# Fitting a nanobody to a tetratricopeptide repeat protein

How can one binder cover nonpolar side chains while satisfying the charges and backbone groups around them? The target, a tetratricopeptide repeat protein from Comamonadaceae, poses this problem at a largely helical site where aromatic rings and alanines lie among glutamates.

Target sequence: MDPRAQKEAQLTEALNAYAEGQFDEAIVKLTPLADAPELPLTLQIKARKFMAFSHCAAGRPRPCRQQFELALEQDPTFQLTEAEKGHPVWGREFINARNAARSKRNTRKTS

Starting nanobody: DVQLVESGGGLVQPGGSLRLSCAASESITNFLAMAWYRQGPGEQRELVAVIYRGGKTIYADSVKGRFTISRDNAKNMVYLLMSNLRPEDTAVYYCNRDFEDPWGQGTQVTVSS

All structures and outcomes here are computed, so they are plausible predictions that no experiment has checked. Numbering runs sequentially along each chain, without an antibody scheme. Each step modifies the reference, meaning the best design so far, and is compared with it.

## CDR1 and the interface rim

The binder's Leu32 rests against the target's Leu15, Tyr18, Ala19 and Phe50. What does L32V do?

The design ranks worse, and its placement on the target is uncertain. Valine is probably too short to fill this nonpolar patch.

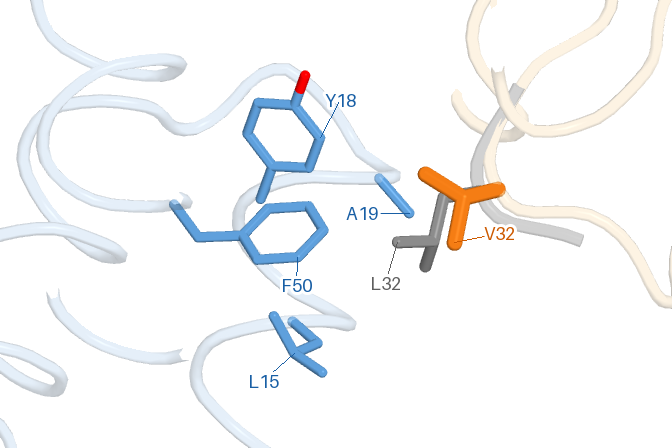
L32V, with the old side chain gray, the new one orange and target residues Leu15, Tyr18, Ala19 and Phe50 blue. Only one of the repeated predictions is pictured each time, with dashes for its possible hydrogen bonds; only those that persist from model to model count as bonds in the text.

The binder's Ile58 grazes target His87, while its Asp101 has no lasting contact. How does I58Q + D101H fare?

It ranks better and becomes the reference. Gln58 hydrogen-bonds to the backbone of target Ala57, and His101 brushes target Glu82, which gains packing and a hydrogen bond from binder Trp103. The new bonds may help, as may removing a negative charge near Glu82, but neither substitution can be credited alone.

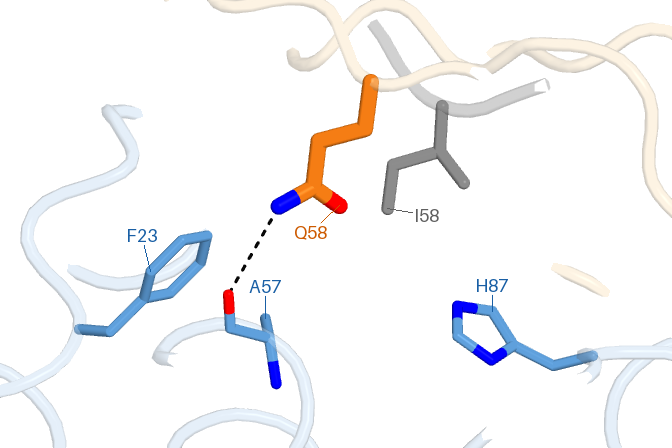
I58Q beside target Phe23, Ala57 and His87.

Binder Ala33 makes no consistent contact with the target. What follows from A33L?

The predicted effect is positive, and Leu33 joins the reference. It only skims target Tyr18, so the contacts explain little, though it may extend the neighboring nonpolar surface.

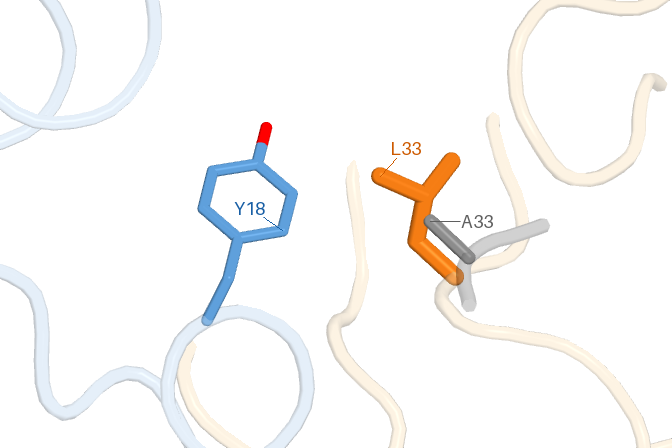
A33L beside target Tyr18.

## The CDR2 and CDR3 contacts

Binder Arg53 hydrogen-bonds to target Asn16, forms a salt bridge with Glu20, and meets Ala19 through packing and a backbone hydrogen bond. Binder Phe99 lies against target Glu84 and Trp90, its backbone bonded to Thr81. What happens with R53I + F99L?

The variant falls far behind in the prediction, with no reliable binding geometry. Losing arginine's polar interactions, the aromatic ring or both could be responsible.

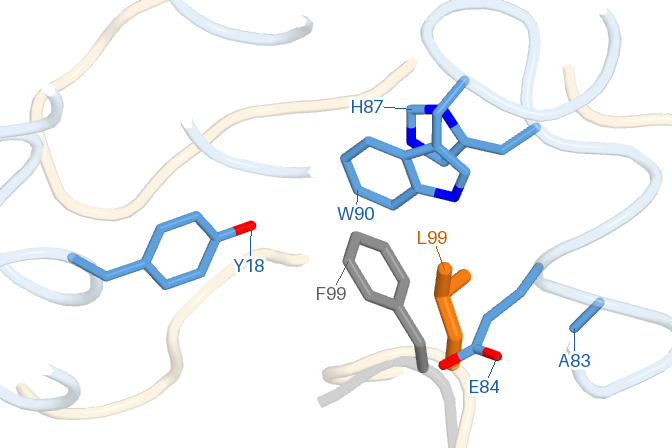
F99L among target Tyr18, Glu84, His87 and Trp90.

Binder Tyr52 contacts target Tyr18 and Phe23, and binder Lys56 also leans on Phe23. How does Y52M + K56F compare?

It ranks far worse. Both replacements keep those contacts and Met52 adds target Ala19, while binder Gln58 shifts its hydrogen bond from target Ala57 to His87. These changes do not readily explain so large a drop.

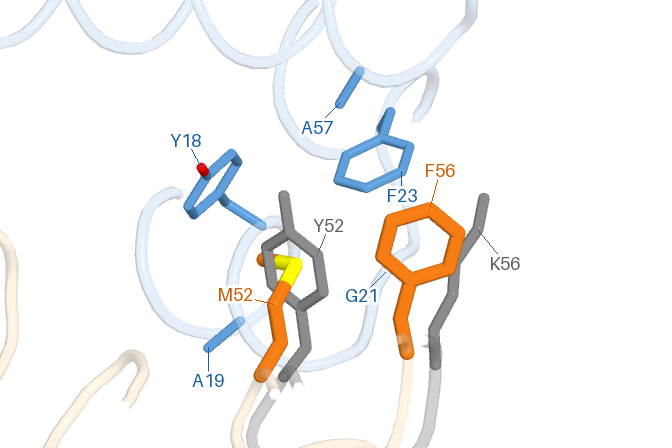
Y52M + K56F near target Tyr18, Ala19, Phe23 and Ala57.

Binder Gly54 shares a backbone hydrogen bond with target Ala19, and binder Gln58 bonds to the backbone of target Ala57. What does G54S + Q58I do?

The modelled interaction gets much weaker, and no dependable arrangement emerges. Isoleucine cannot make glutamine's side-chain hydrogen bond, and serine may disturb the close backbone approach.

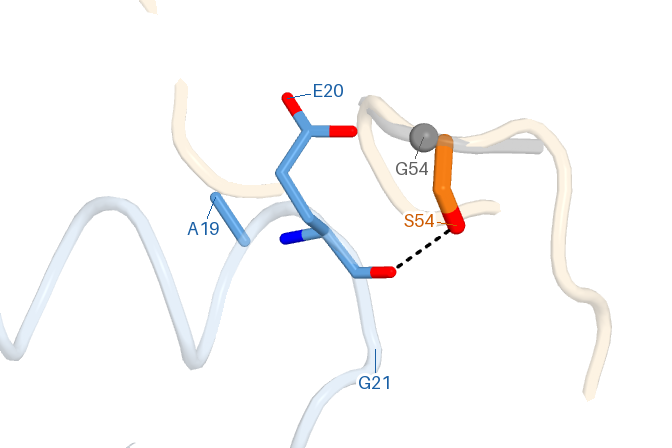
G54S beside target Ala19, Glu20 and Gly21.

What if G54L alone replaces the glycine bonded to target Ala19?

The predicted effect is strongly negative. Leu54 presses against target Glu20, but the backbone bond disappears, suggesting that it needs glycine's small size or unusual backbone freedom.

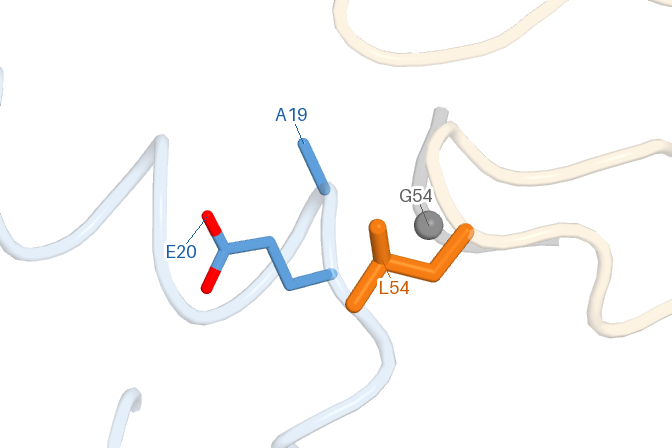
G54L beside target Ala19 and Glu20.

F99H changes the binder ring that lies against target Glu84 and Trp90. Where does it rank?

It comes out behind in the prediction. His99 retains that packing and the backbone bond to target Thr81, and binder Leu32 picks up target Tyr18. A smaller, more polar ring probably suits the Trp90 surface less well.

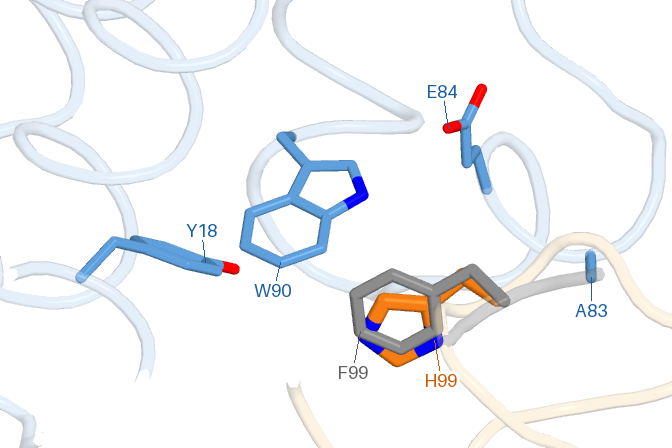
F99H among target Tyr18, Ala83, Glu84 and Trp90.

G54H + Q58V replaces the binder residues bonded to the target backbone at Ala19 and Ala57. What is the result?

The pair is predicted to impair binding severely, leaving the nanobody's position unresolved. Histidine may crowd the loop, while valine's side chain cannot hydrogen-bond.

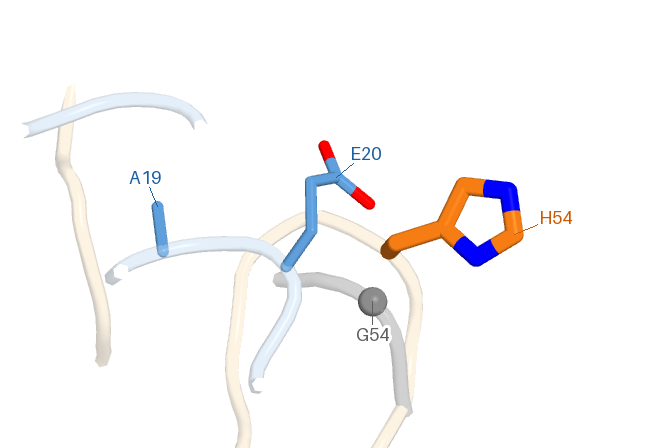
G54H beside target Ala19 and Glu20.

## Around target Tyr18, Ala19 and Trp90

Binder Leu33 lightly touches target Tyr18, and binder Tyr52 sits against Tyr18 and Phe23. How does L33F + Y52R fare?

It ranks far worse, without a trustworthy model of the complex. Extra bulk at 33 or a charge against the aromatic patch could be the cause.

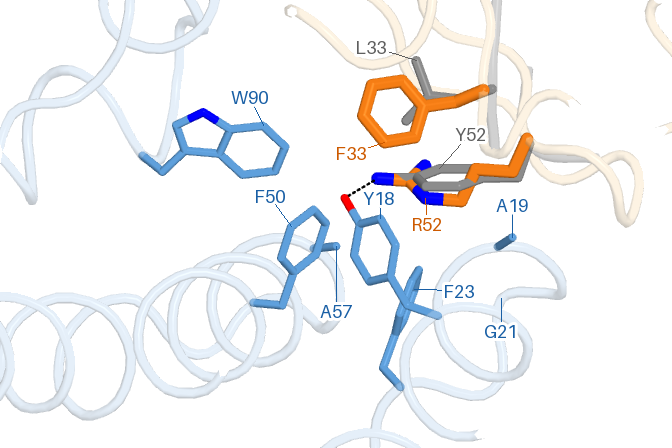
L33F + Y52R near target Tyr18, Phe23, Phe50 and Trp90.

What does G54H + Q58M do in place of the glycine and glutamine that bond to target Ala19 and Ala57?

The modelled interaction weakens greatly, and its contacts cannot be assigned. Methionine has roughly glutamine's reach but lacks its amide, and histidine again may not fit at 54.

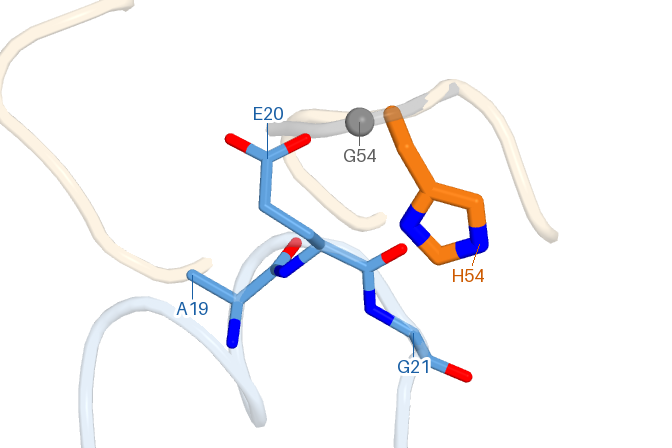
G54H beside target Ala19, Glu20 and Gly21.

Binder Arg53 engages target Asn16, Ala19 and Glu20, while binder Phe99 meets target Thr81, Glu84 and Trp90. What comes of R53H + F99L?

The design ranks far worse. His53 keeps the Ala19 contacts, loses Asn16 and trades the Glu20 salt bridge for a hydrogen bond. Leu99 keeps phenylalanine's partners and adds target Ala83, and binder Leu32 gains target Tyr18. The added packing apparently cannot offset losing the arginine, the ring or both.

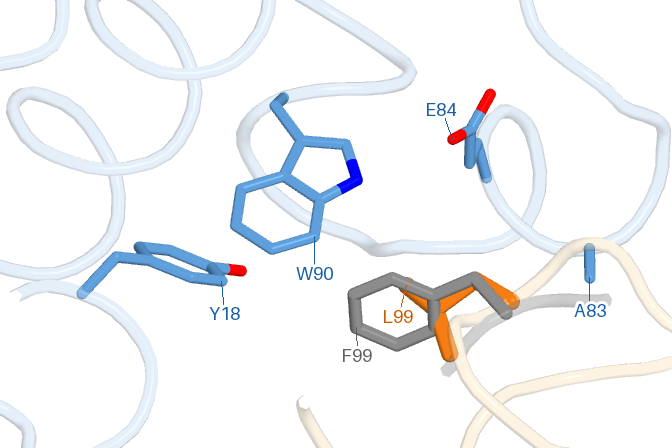
F99L among target Tyr18, Ala83, Glu84 and Trp90.

In the reference, binder Leu32 nestles against target Leu15, Ala19 and Phe50. What is the effect of L32W?

It is predicted to impair binding greatly, although Trp32 touches the same residues. Since valine also ranks worse, this patch seems to prefer leucine's size and shape.

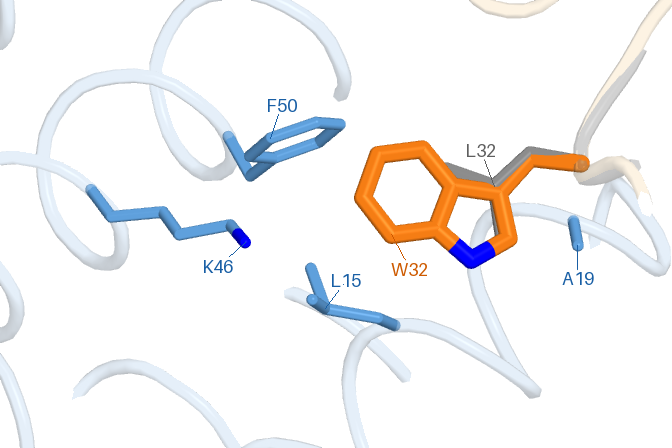
L32W among target Leu15, Ala19, Lys46 and Phe50.

G54R + Q58D puts charges at the binder positions bonded to target Ala19 and Ala57. How does it compare?

It lands far behind in the prediction. Arg54 packs against target Glu20 and forms a salt bridge with it, but both original bonds vanish, as does a backbone bond between binder Leu47 and target Gly86. The new charge pair appears insufficient to compensate.

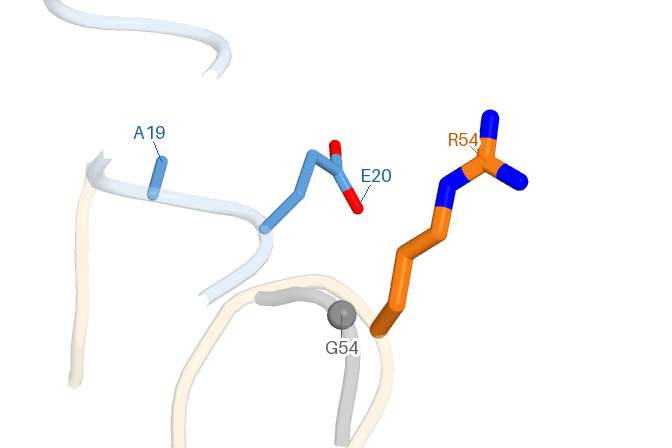
G54R beside target Ala19 and Glu20.

Binder Tyr52 covers target Tyr18 and Phe23, and binder Phe99 covers target Glu84 and Trp90. What happens with Y52P + F99P?

The predicted effect is sharply negative, with no convincing placement. The prolines remove both aromatic rings and their backbone NH groups, and may distort the loops.

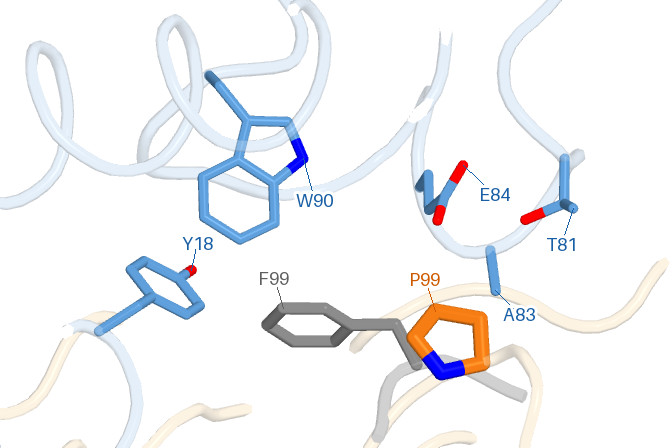
F99P near target Thr81, Ala83, Glu84 and Trp90.

G54F puts a ring where the binder's backbone bonds to target Ala19. Where does it rank?

It ranks far worse, and the binding geometry is unclear. As with leucine, the substitution acts alone, supporting the inference that this position needs glycine.

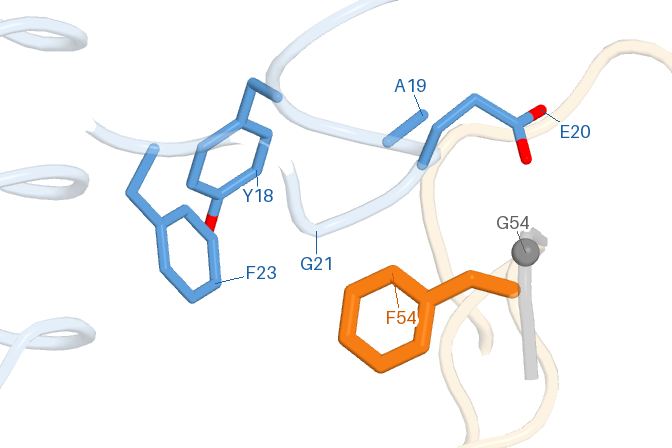
G54F near target Tyr18, Ala19, Glu20 and Phe23.

R53L + F99R replaces the binder's salt-bridge partner for target Glu20 and its ring against target Trp90. What follows?

The modelled interaction becomes far weaker, with no settled orientation. Leucine cannot form the salt bridge, and arginine may be a poor replacement for the ring despite nearby target glutamates.

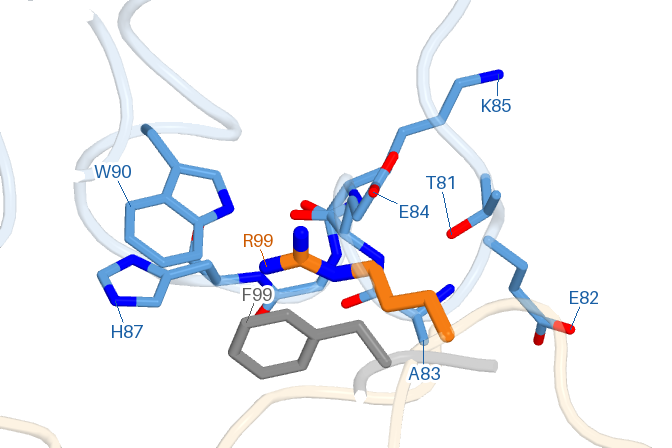
F99R, overlaid on the reference's pose, near target Thr81, Glu82, Glu84 and Trp90.

Binder Leu33 skims target Tyr18, while binder Phe99 rests on target Glu84 and Trp90. How does L33W + F99Y fare?

It comes out far behind in the prediction, and its contacts are uncertain. Tryptophan may be too bulky, or tyrosine's hydroxyl may be hard to accommodate.

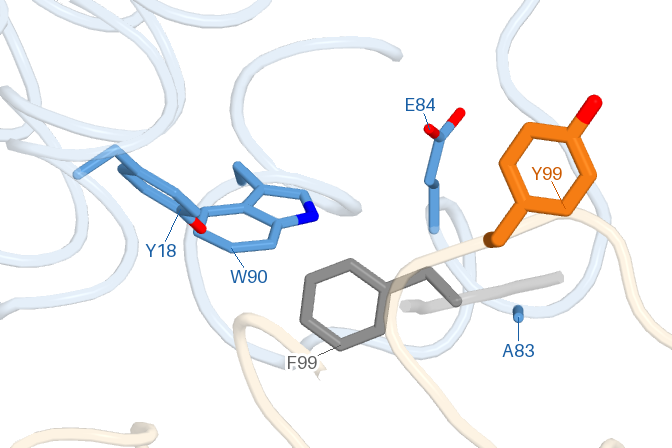
F99Y, overlaid on the reference's pose, near target Tyr18, Ala83, Glu84 and Trp90.

Binder Tyr52 lies against target Tyr18 and Phe23, while binder His101 brushes target Glu82. How does Y52W + H101Y fare?

It is predicted to improve binding and becomes the reference. Trp52 hydrogen-bonds to target Tyr18 and spreads across Tyr18, Ala19, Phe23 and Ala57, while Tyr101 grazes target Thr81 and Glu82. Binder Leu32 gains target Tyr18 and binder Lys56 bonds to the backbone of target Gly21, though binder Leu47 loses its bond to target Gly86. Tryptophan's broader ring is a plausible cause, but neither substitution is tested alone.

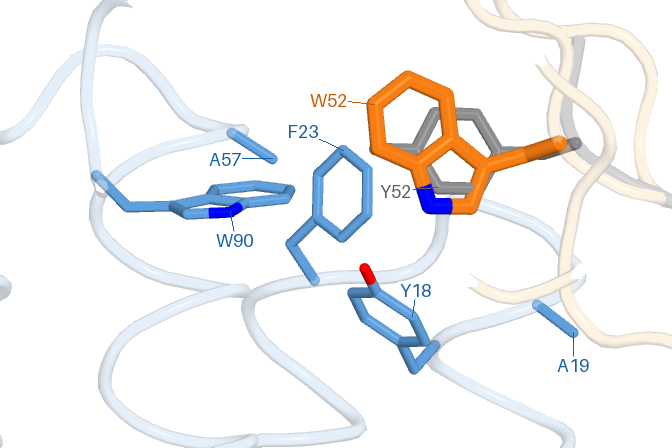
Y52W near target Tyr18, Ala19, Phe23 and Ala57.

## The whole interface

The best design carries A33L + Y52W + I58Q + D101Y. It ranks far better than the start, and its interface is predicted with confidence.

Final sequence: DVQLVESGGGLVQPGGSLRLSCAASESITNFLLMAWYRQGPGEQRELVAVIWRGGKTQYADSVKGRFTISRDNAKNMVYLLMSNLRPEDTAVYYCNRDFEYPWGQGTQVTVSS

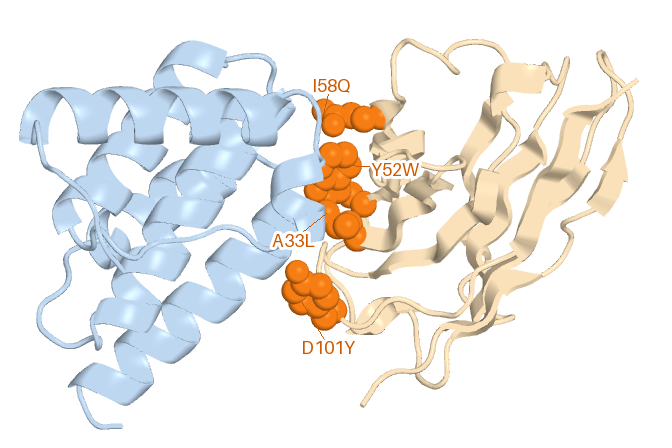
The final complex, with the target pale blue, the binder pale orange and side chains that differ from the start as orange spheres.

Against the target's nonpolar surfaces, the predictions favor leucines at binder positions 32 and 33, a broad aromatic ring at 52 and phenylalanine at 99. For polar contacts, they favor Gly54 against the backbone of target Ala19, Arg53 reaching target Asn16 and Glu20, and Gln58 bonding to target Ala57 and His87. The evidence for 52, 53 and 58, and for the lightly engaged Tyr101, comes only from paired substitutions. Binder Lys56 adds contacts with target Gly21 and Phe23, while framework residues Tyr37, Leu47 and Trp103 meet the target stretch from Glu82 to Pro88.

The predictions argue against replacing Gly54, shrinking or enlarging Leu32, or making position 99 more polar. Less directly, they also disfavor giving up Arg53 or Gln58, removing the aromatic ring at 52, or adding one at 33.